# Fitting a nanobody to a redoxin domain

A valine sits on a loop of the target, its greasy side chain flanked by an asparagine and a glycine. With nearby strands and a helix, it forms the site for a 112-residue nanobody designed against a redoxin domain-containing protein from Flavobacterium profundi. All structures and binding outcomes here are computed predictions, not laboratory measurements.

Target sequence: MHSKMKNNFILVFLLCNFCWSQNFDEGTGLSKLNVGDTIPEFKFTNLEGHLINSTEYSGKYIYINFFATWCEPCIREMKLIEKDIWEIHKSNSNFIILSFGREDTDDDIKKFINQRKFTFPIFPDKDRTIYNLFAVSFIPRNYIINPEGIIIYSEGGFYKEEFEKMKEKLNLLLSK

Starting binder: EVQLVESGGGLVQAGGSLRLSCVASGITISSHAMAWYRQPPGNERDWVATIKGDNTKYADSVKGRFTVSRDNAKNTLYLQMNSLEPEDTATYYCWDSWLDIWGQGTLVTVSS

The two are predicted to dock like this:
């Protein structure tokens, strides 16, 4: 939250920029895509070696999660994603979770799935190819994409209050 | 019951200005990310501007000419459009990110 620009110093320094800049995360540079943006088409390979195109999920609400197998806050969040989102919505044909392990290899992801027993879809992103379309830094990161490919939710980091709001949003959207 | 209703469109000469309104009913929009989109005749819908909290973002084609704002007391989103060009001719739609809903649109025609 900032801005406040608050006014006094920030106003002096930033008069030329803040009124007209695109400033969701722009001052930080952490997210490349924001709410209202359309996601690009992207391709990835599952653990069986099959190539998947993101357009196969067009028409669905897509929960995209970025984590790494070593990231403890990510894992705490994924436990809540399993219990409070996937278990509730996994039978809804209009919804999917796609979770990508930033810089994790196929083997890293295989071991992780076997150890943690998460049941939503989890994929390697060893070269950061998928992550780099969305963001520059920090995990966990979560995005929700509507059936038209528009980002309707975007957050970095794990915060319990924000997770509860996102959970309520999904419940409303998917109960239709 | 939940609705977004746009108004303020019309015919305007190039170089002119219009202010669009989007009145929300059945939901409170004050904390939502909201956006304007436009659909030129015979073309796909294009993103125009987004507002979330105090933060705004604009498509390159409208930056510096259009301003998105929100009046929470009136539960209304605005788009101020200045220095209009014929290429701005489109039906303009209001969008709420929280419920992923659209208004019916308001037509803006910019004549040369």
């Amino acid at each position: 939250m900032h801005s406040k620009m608050k006014n006094n110093f920030i106003l002096v320094f930033l008069l030329c920029n803040f009124c007209w800049s695109q400033n969701f995360d722009e001052g930080t540079g952490l997210s490349k895509l924001n709410v209202g943006d359309t996601i690009p088409e992207f391709k990835f390979t599952n653990l069986e070696g099959h190539l998947i195109n993101s357009t196969e999920y067009s028409g669905k609400y897509i929960y995209i999660n970025f984590f790494a197998t070593w990231c403890e806050p990510c894992i705490r969040e994924m436990k809540l994603i399993e219990k409070d989102i996937w278990e509730i919505h996994k039978s809804n044909s209009n919804f999917i979770i796609l979770s990508f392990g930033r810089e994790d290899t196929d083997d890293d992801i295989k071991k992780f799935i076997n150890q943690r027993k998460f049941t939503f879809p989890i994929f390697p992103d060893k070269d950061r190819t998928i992550y780099n379309l969305f963001a520059v830094s920090f995990i966990p990161r979560n995005y929700i994409i509507n059936p038209e490919g528009i980002i309707i939710y975007s957050e970095g980091g794990f915060y319990k209050e924000e997770f509860e709001k996102m959970k309520e949003k999904l419940n409303l959207l998917l109960s239709k | 019951e939940v609705q977004l209703v746009e108004s303020g469109g019309g015919l305007v000469q190039a170089g002119g200005s219009l202010r669009l309104s989007c009145v929300a009913s059945g939901i409170t929009i004050s904390s939502h990310a909201m956006a304007w989109y436009r659909q030129p005749p015979g073309n796909e819908r294009d993103w125009v501007a987004t507002i979330k909290g105090d933060n705004t973002k604009y498509a390159d084609s409208v930056k510096g000419r259009f301003t998105v704002s929100r009046d929470n007391a009136k539960n209304t989103l605005y788009l101020q459009m200045n220095s209009l060009e014929p290429e701005d001719t489109a039906t303009y739609y209001c969008w709420d990110s929280w419920l992923d809903i659209w208004g019916q649109g308001t037509l803006v025609t910019v004549s040369s």

Numbering runs sequentially along each chain, with no antibody scheme. Each trial mutates the running best, initially the starting binder, in its binding loops, CDR1 to CDR3.

## Trial 1: p.Asn55Lys/p.Ser97Ile

Asn55 in CDR2 rests on target Phe24, and the backbone of Ser97 in CDR3 hydrogen-bonds to target Lys169. What do lysine and isoleucine do to the strength of the complex?

Result: They are predicted to weaken it greatly. No reliable binding arrangement emerges. Branched isoleucine may crowd the backbone bond, but either mutation could be responsible.

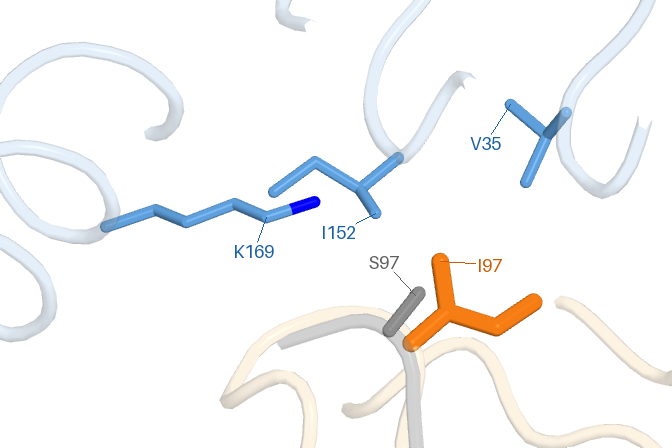
Binder p.Ser97Ile near target Val35, Ile152 and Lys169, with the old side chain gray, the new one orange and target residues blue. Throughout, dashed lines are the polar contacts of just the one model drawn; the description keeps to bonds found in a majority of the models.

## Trial 2: p.Ile51Thr

Ile51 in CDR2 only grazes target Phe24. Is the binder worse than the running best with threonine here?

Result: No, it is predicted to bind better, and the mutation is kept. The smaller, more polar Thr51 makes no lasting target contact, so the contacts leave the gain unexplained.

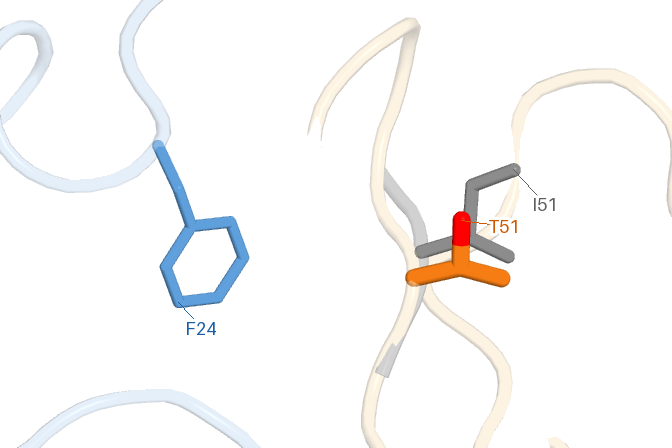
Binder p.Ile51Thr with target Phe24.

## Trial 3: p.His32Tyr/p.Asn55His

His32 in CDR1 has no consistent target partner, while Asn55 lies against target Phe24. Is this variant a weaker or stronger partner?

Result: Weaker, the prediction suggests. Tyr32 finds no steady partner in this design, and His55 meets target Glu26. Leaving Phe24 may be the cost, though the two mutations are not separated.

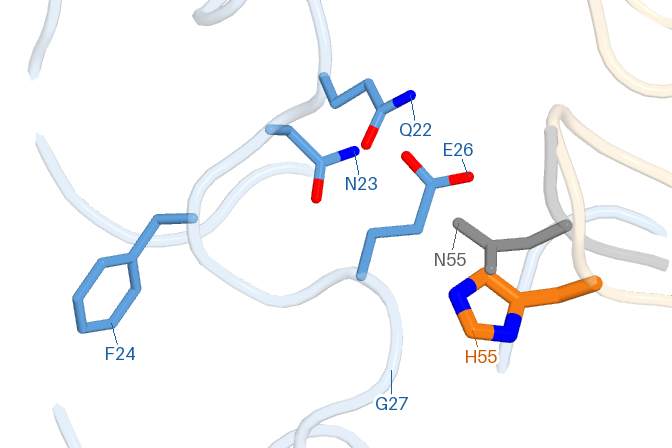
Binder p.Asn55His with target Phe24, Glu26 and Gly27.

## Trial 4: p.Lys57Arg/p.Leu99Val

Lys57 in CDR2 leans on target Phe24, and Leu99 in CDR3 on target Leu172. What do arginine and valine do to the complex?

Result: They strengthen it in the model, and both carry forward. Arg57 touches target Asn34, hydrogen-bonds to the Val35 backbone and forms a salt bridge with Asp37. Val99's backbone bonds to target Lys176. Elsewhere, binder Thr50 reaches target Val35, and binder Lys52 bonds to the target's Ser154 backbone.

Arginine's broad, charged tip can serve several partners at once, which plausibly suits this loop, although valine may share the credit.

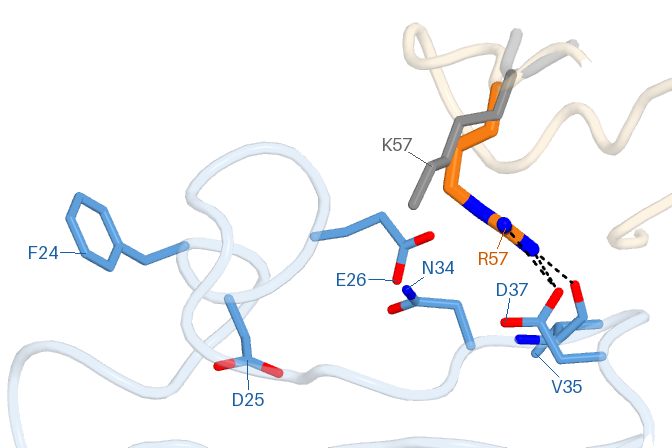
Binder p.Lys57Arg with target Phe24, Asn34, Val35 and Asp37.

## Trial 5: p.Ser97Ala/p.Asp100Asn

In CDR3, Ser97's backbone bonds to target Lys169, while Asp100 hydrogen-bonds to target Tyr61 and Asn146. Is the binder worse after these two small changes?

Result: Yes, predicted binding is far worse, with no dependable pose. Neutral asparagine accepts hydrogen bonds less well than aspartate, a possible cause that this pair cannot isolate.

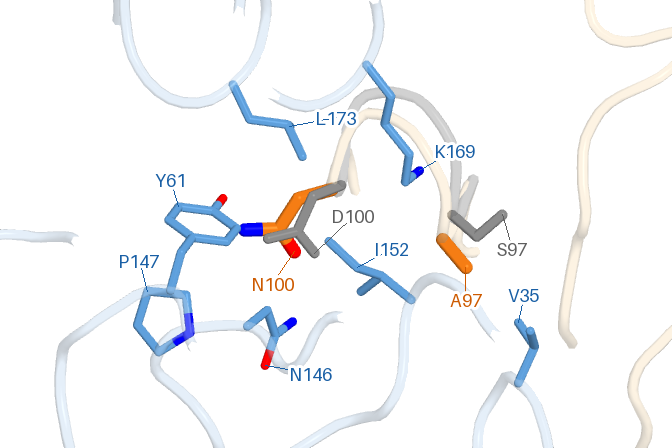
Binder p.Ser97Ala/p.Asp100Asn laid onto the earlier design's pose, with target Tyr61, Asn146 and Lys169.

## Trial 6: p.Trp95Tyr/p.Trp98Tyr

In CDR3, Trp95 covers target Val35, Gly36, Ile150 and Ile152, while Trp98 lies along the target helix at Lys165 and Lys169. Do two tyrosines make a weaker or stronger partner?

Result: Much weaker, by prediction, and its placement is uncertain. Tyrosine's single ring probably covers too little nonpolar surface at one or both positions.

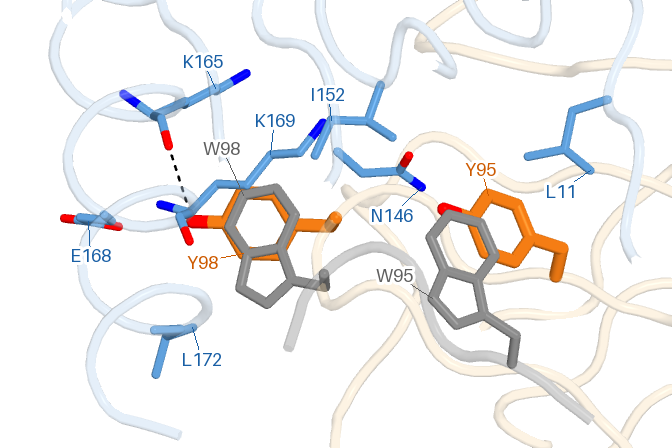
Binder p.Trp95Tyr/p.Trp98Tyr with target Ile152, Lys165 and Lys169.

## Trial 7: p.Ala33Leu

Ala33 in CDR1 just brushes target Val35. What does leucine do to the strength of the complex?

Result: It sharply weakens the modelled complex. Leu33 does press against target Val35, but binder Thr50 loses its packing and hydrogen bond there, and binder Lys52 loses its bond to target Ser154. The extra bulk seems to displace its neighbors.

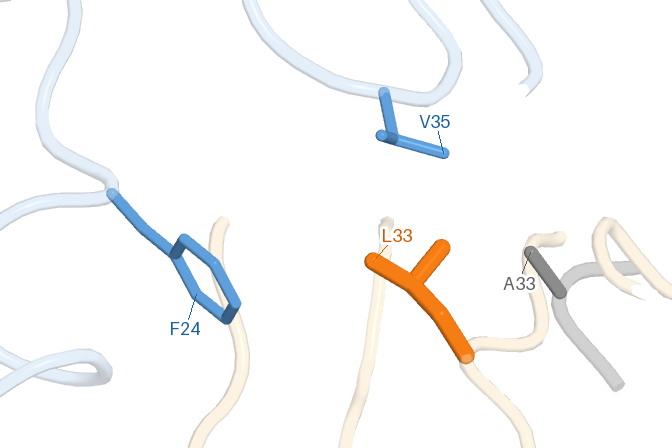
Binder p.Ala33Leu with target Phe24 and Val35.

## Trial 8: p.Thr50Tyr

Thr50 in CDR2 touches target Val35 and hydrogen-bonds to its backbone. Is the binder worse with tyrosine?

Result: Yes, it is expected to bind far worse. Tyr50 still touches target Val35 but bonds to Glu26 instead, and binder Lys52 lets go of target Ser154. The long side chain likely carries its hydroxyl past the backbone that threonine reaches.

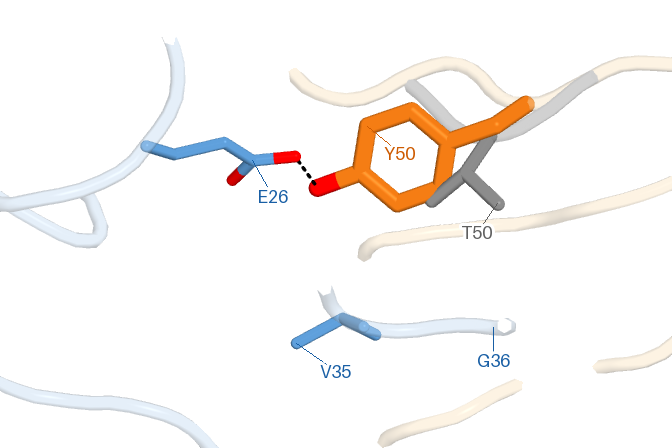
Binder p.Thr50Tyr with target Glu26, Val35 and Gly36.

## Trial 9: p.Arg57Lys/p.Ser97Ile

Arg57 engages target Asn34, Val35 and Asp37, and Ser97 holds its backbone bond to target Lys169. Is this variant weaker or stronger?

Result: Far weaker, it appears from the model, which finds no convincing fit. Lysine keeps the charge but lacks arginine's spread of hydrogen-bond donors. Isoleucine at 97 is also suspect, as in trial 1.

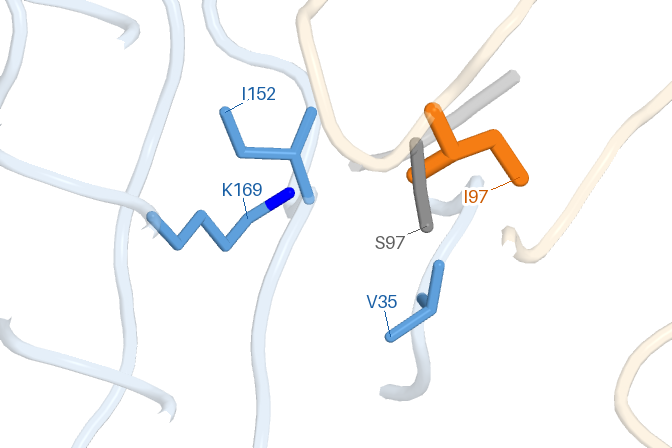
Binder p.Ser97Ile with target Val35, Ile152 and Lys169.

## Trial 10: p.Lys52Leu/p.Ser97Trp

Lys52 in CDR2 bonds to the target's Ser154 backbone and pairs with its Glu155, while Ser97 bonds to target Lys169. What do two hydrophobic replacements do to the complex?

Result: They weaken predicted binding severely, leaving no trustworthy pose. Leucine cannot form a salt bridge, and tryptophan may not fit. Either could explain the loss.

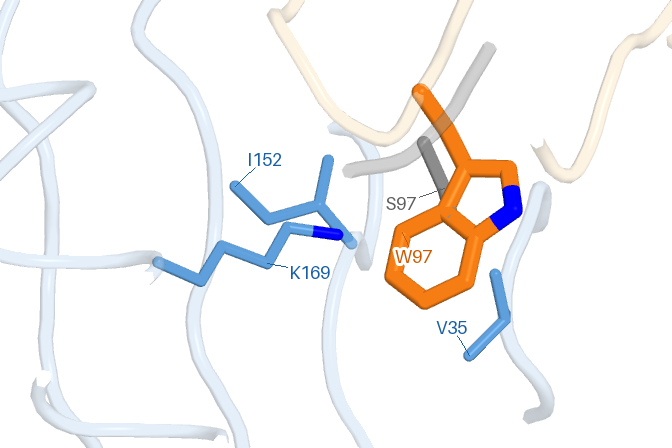
Binder p.Ser97Trp with target Val35, Ile152 and Lys169.

## Trial 11: p.Asn55Asp/p.Arg57Tyr

Asn55 now has no regular target contact, whereas Arg57 grips the target loop at Asn34, Val35 and Asp37. Is the binder worse after this pair?

Result: Yes, computed binding is much worse, and no clear arrangement forms. Removing a positive charge and adding a negative one probably sits badly with target Asp37 and Glu26.

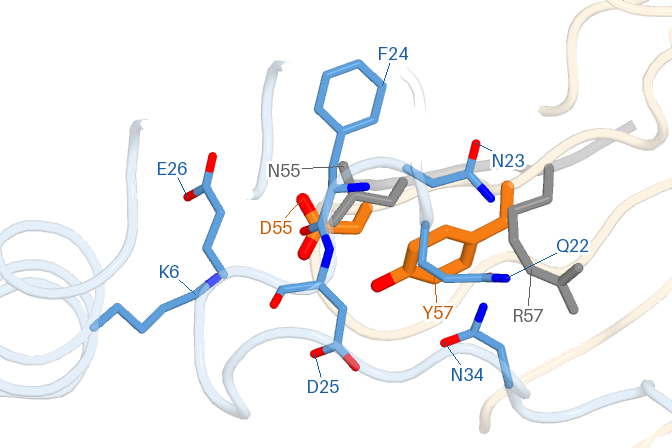
Binder p.Asn55Asp/p.Arg57Tyr with target Phe24, Asp25, Glu26 and Asn34.

## Trial 12: p.Ile101Pro

Ile101 in CDR3 makes only glancing contact with target Lys176. Is the proline variant a weaker or stronger partner?

Result: Much weaker, the prediction indicates. Pro101 has no stable target contact, and binder Trp98 loses its backbone bond to target Lys169. Proline restricts the backbone and may distort the loop three residues away.

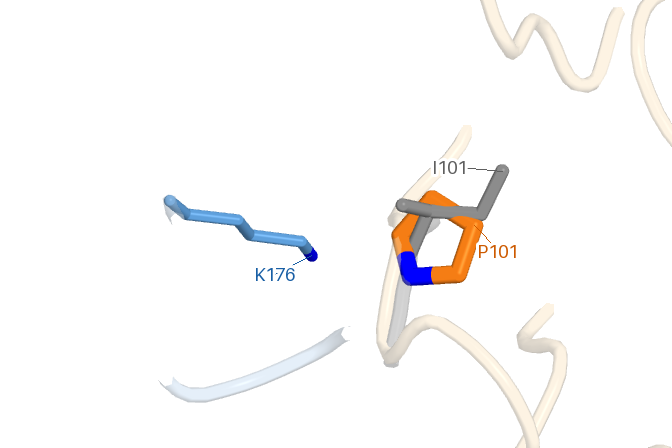
Binder p.Ile101Pro with target Lys176.

## Trial 13: p.Ser97Tyr/p.Trp98His

Ser97 and Trp98 both bond through their backbones to target Lys169, and Trp98 also lies against that lysine and target Lys165. What does this pair do to the complex?

Result: It greatly lowers the expected strength, and the binder cannot be placed reliably. Tyrosine may crowd position 97, while histidine offers the lysines' carbon chains less surface.

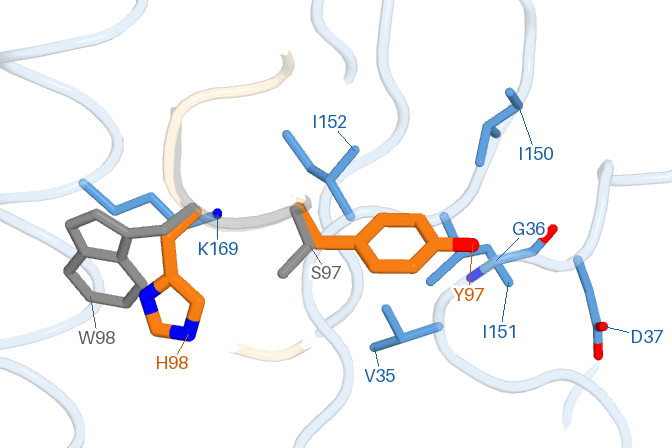
Binder p.Ser97Tyr/p.Trp98His laid onto the earlier design's pose, with target Val35, Ile150, Ile152 and Lys169.

## Trial 14: p.Asn55Tyr

Asn55 in CDR2 lacks a steady target partner. Is the binder worse with tyrosine in its place?

Result: No, it is predicted to bind about the same, so the running best stays. Tyr55 settles against target Glu26 and Gly27, but these added contacts seem to contribute little.

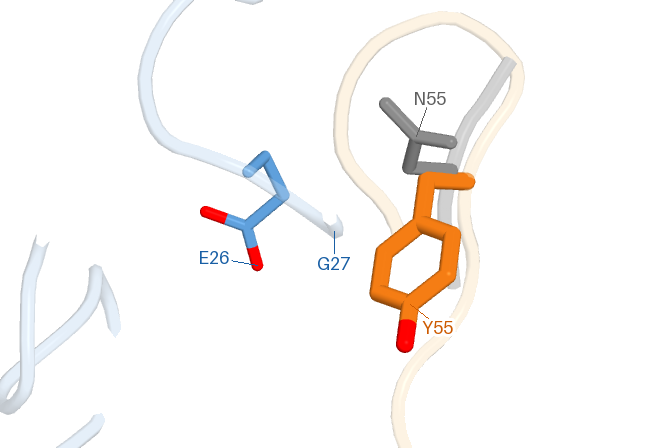
Binder p.Asn55Tyr with target Glu26 and Gly27.

## Trial 15: p.His32Tyr/p.Ser97Ala

His32 makes no sustained target contact, and Ser97's backbone bonds to target Lys169. Is this combination a weaker or stronger partner?

Result: Stronger, the model suggests, and it becomes the running best. Tyr32 nestles against target Val35 and Tyr153, hydrogen-bonding to Glu155 and the Ser154 backbone. Ala97 keeps the backbone bond and touches target Ile152. Binder Lys52 also gains contact with target Val35, and binder Trp98 with target Tyr153.

Both mutations appear earlier in losing pairs, so context matters. Small, nonpolar alanine may suit the space beside the target strand, while tyrosine bridges that strand and the valine's loop. Suspicion for trial 5 now falls mainly on p.Asp100Asn.

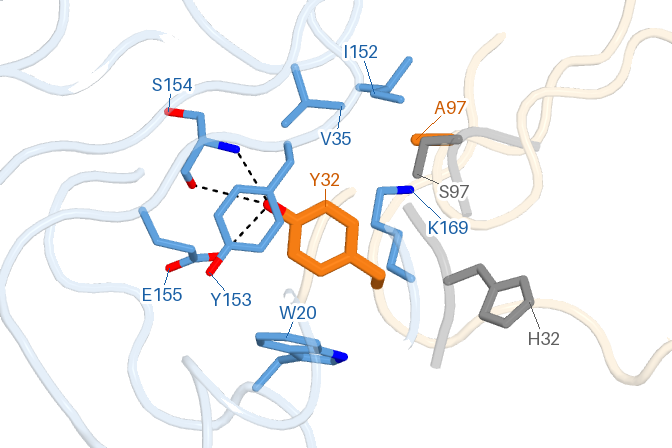
Binder p.His32Tyr/p.Ser97Ala with target Val35, Ile152, Tyr153, Ser154, Glu155 and Lys169.

## Trial 16: p.Tyr32Ile

Tyr32 in CDR1 contacts target Val35, Tyr153, Ser154 and Glu155. What does isoleucine do to the strength of the complex?

Result: It is predicted to weaken it drastically. Ile32 holds no target contact, binder Ala33 and Lys52 lose target Val35, and binder Trp98 loses target Tyr153. This single change suggests that tyrosine supports its neighbors' contacts as well as its own.

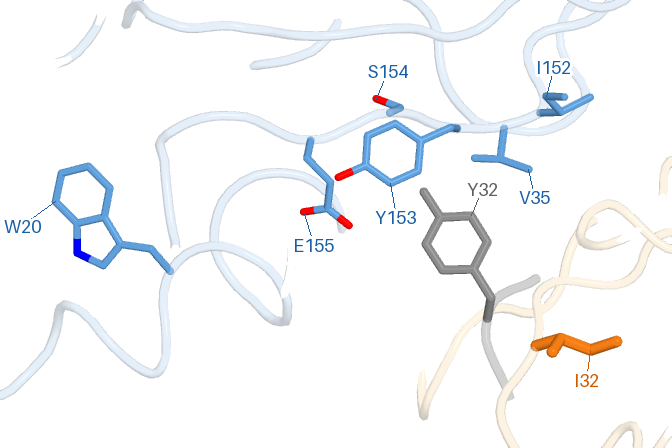
Binder p.Tyr32Ile with target Val35, Tyr153, Ser154 and Glu155.

## What this target wants

The best design comes from trial 15 and carries p.His32Tyr/p.Ile51Thr/p.Lys57Arg/p.Ser97Ala/p.Leu99Val. It is predicted to bind far better than the starting binder, with a confidently modelled interface.

Final binder: EVQLVESGGGLVQAGGSLRLSCVASGITISSYAMAWYRQPPGNERDWVATTKGDNTRYADSVKGRFTVSRDNAKNTLYLQMNSLEPEDTATYYCWDAWVDIWGQGTLVTVSS

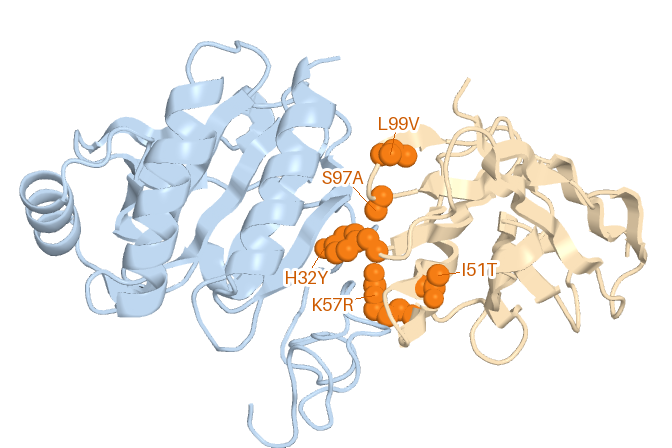
The final complex, with the target pale blue, the binder pale orange and side chains that differ from the start as orange spheres.

The predictions favor a binder that surrounds target Val35 without crowding it: tyrosine at 32, a small residue at 33, a short polar one at 50 and tryptophan at 95. Positive side chains at 52 and 57 complement the target's acids, with Lys52 pairing with target Glu26 and Glu155, and Arg57 with target Asp37. Threonine at 51 helps for reasons the contacts do not show.

In CDR3, they favor a small side chain at 97, tryptophan at 98 against the target helix, and aspartate at 100 facing target Tyr61 and Asn146. These preferences, like those at 52, 57 and 95, rest on paired mutations. The binder's untested framework residues Tyr37, Arg45 and Trp102 add contacts to target Gly36, Glu148 and Ile150, respectively.

The predictions argue against bulk at binder positions 33, 50 and 97, proline at 101, smaller rings at 95 and 98, and removing the charges at 52, 57 or 100. They give little reward for a new contact that costs existing backbone hydrogen bonds.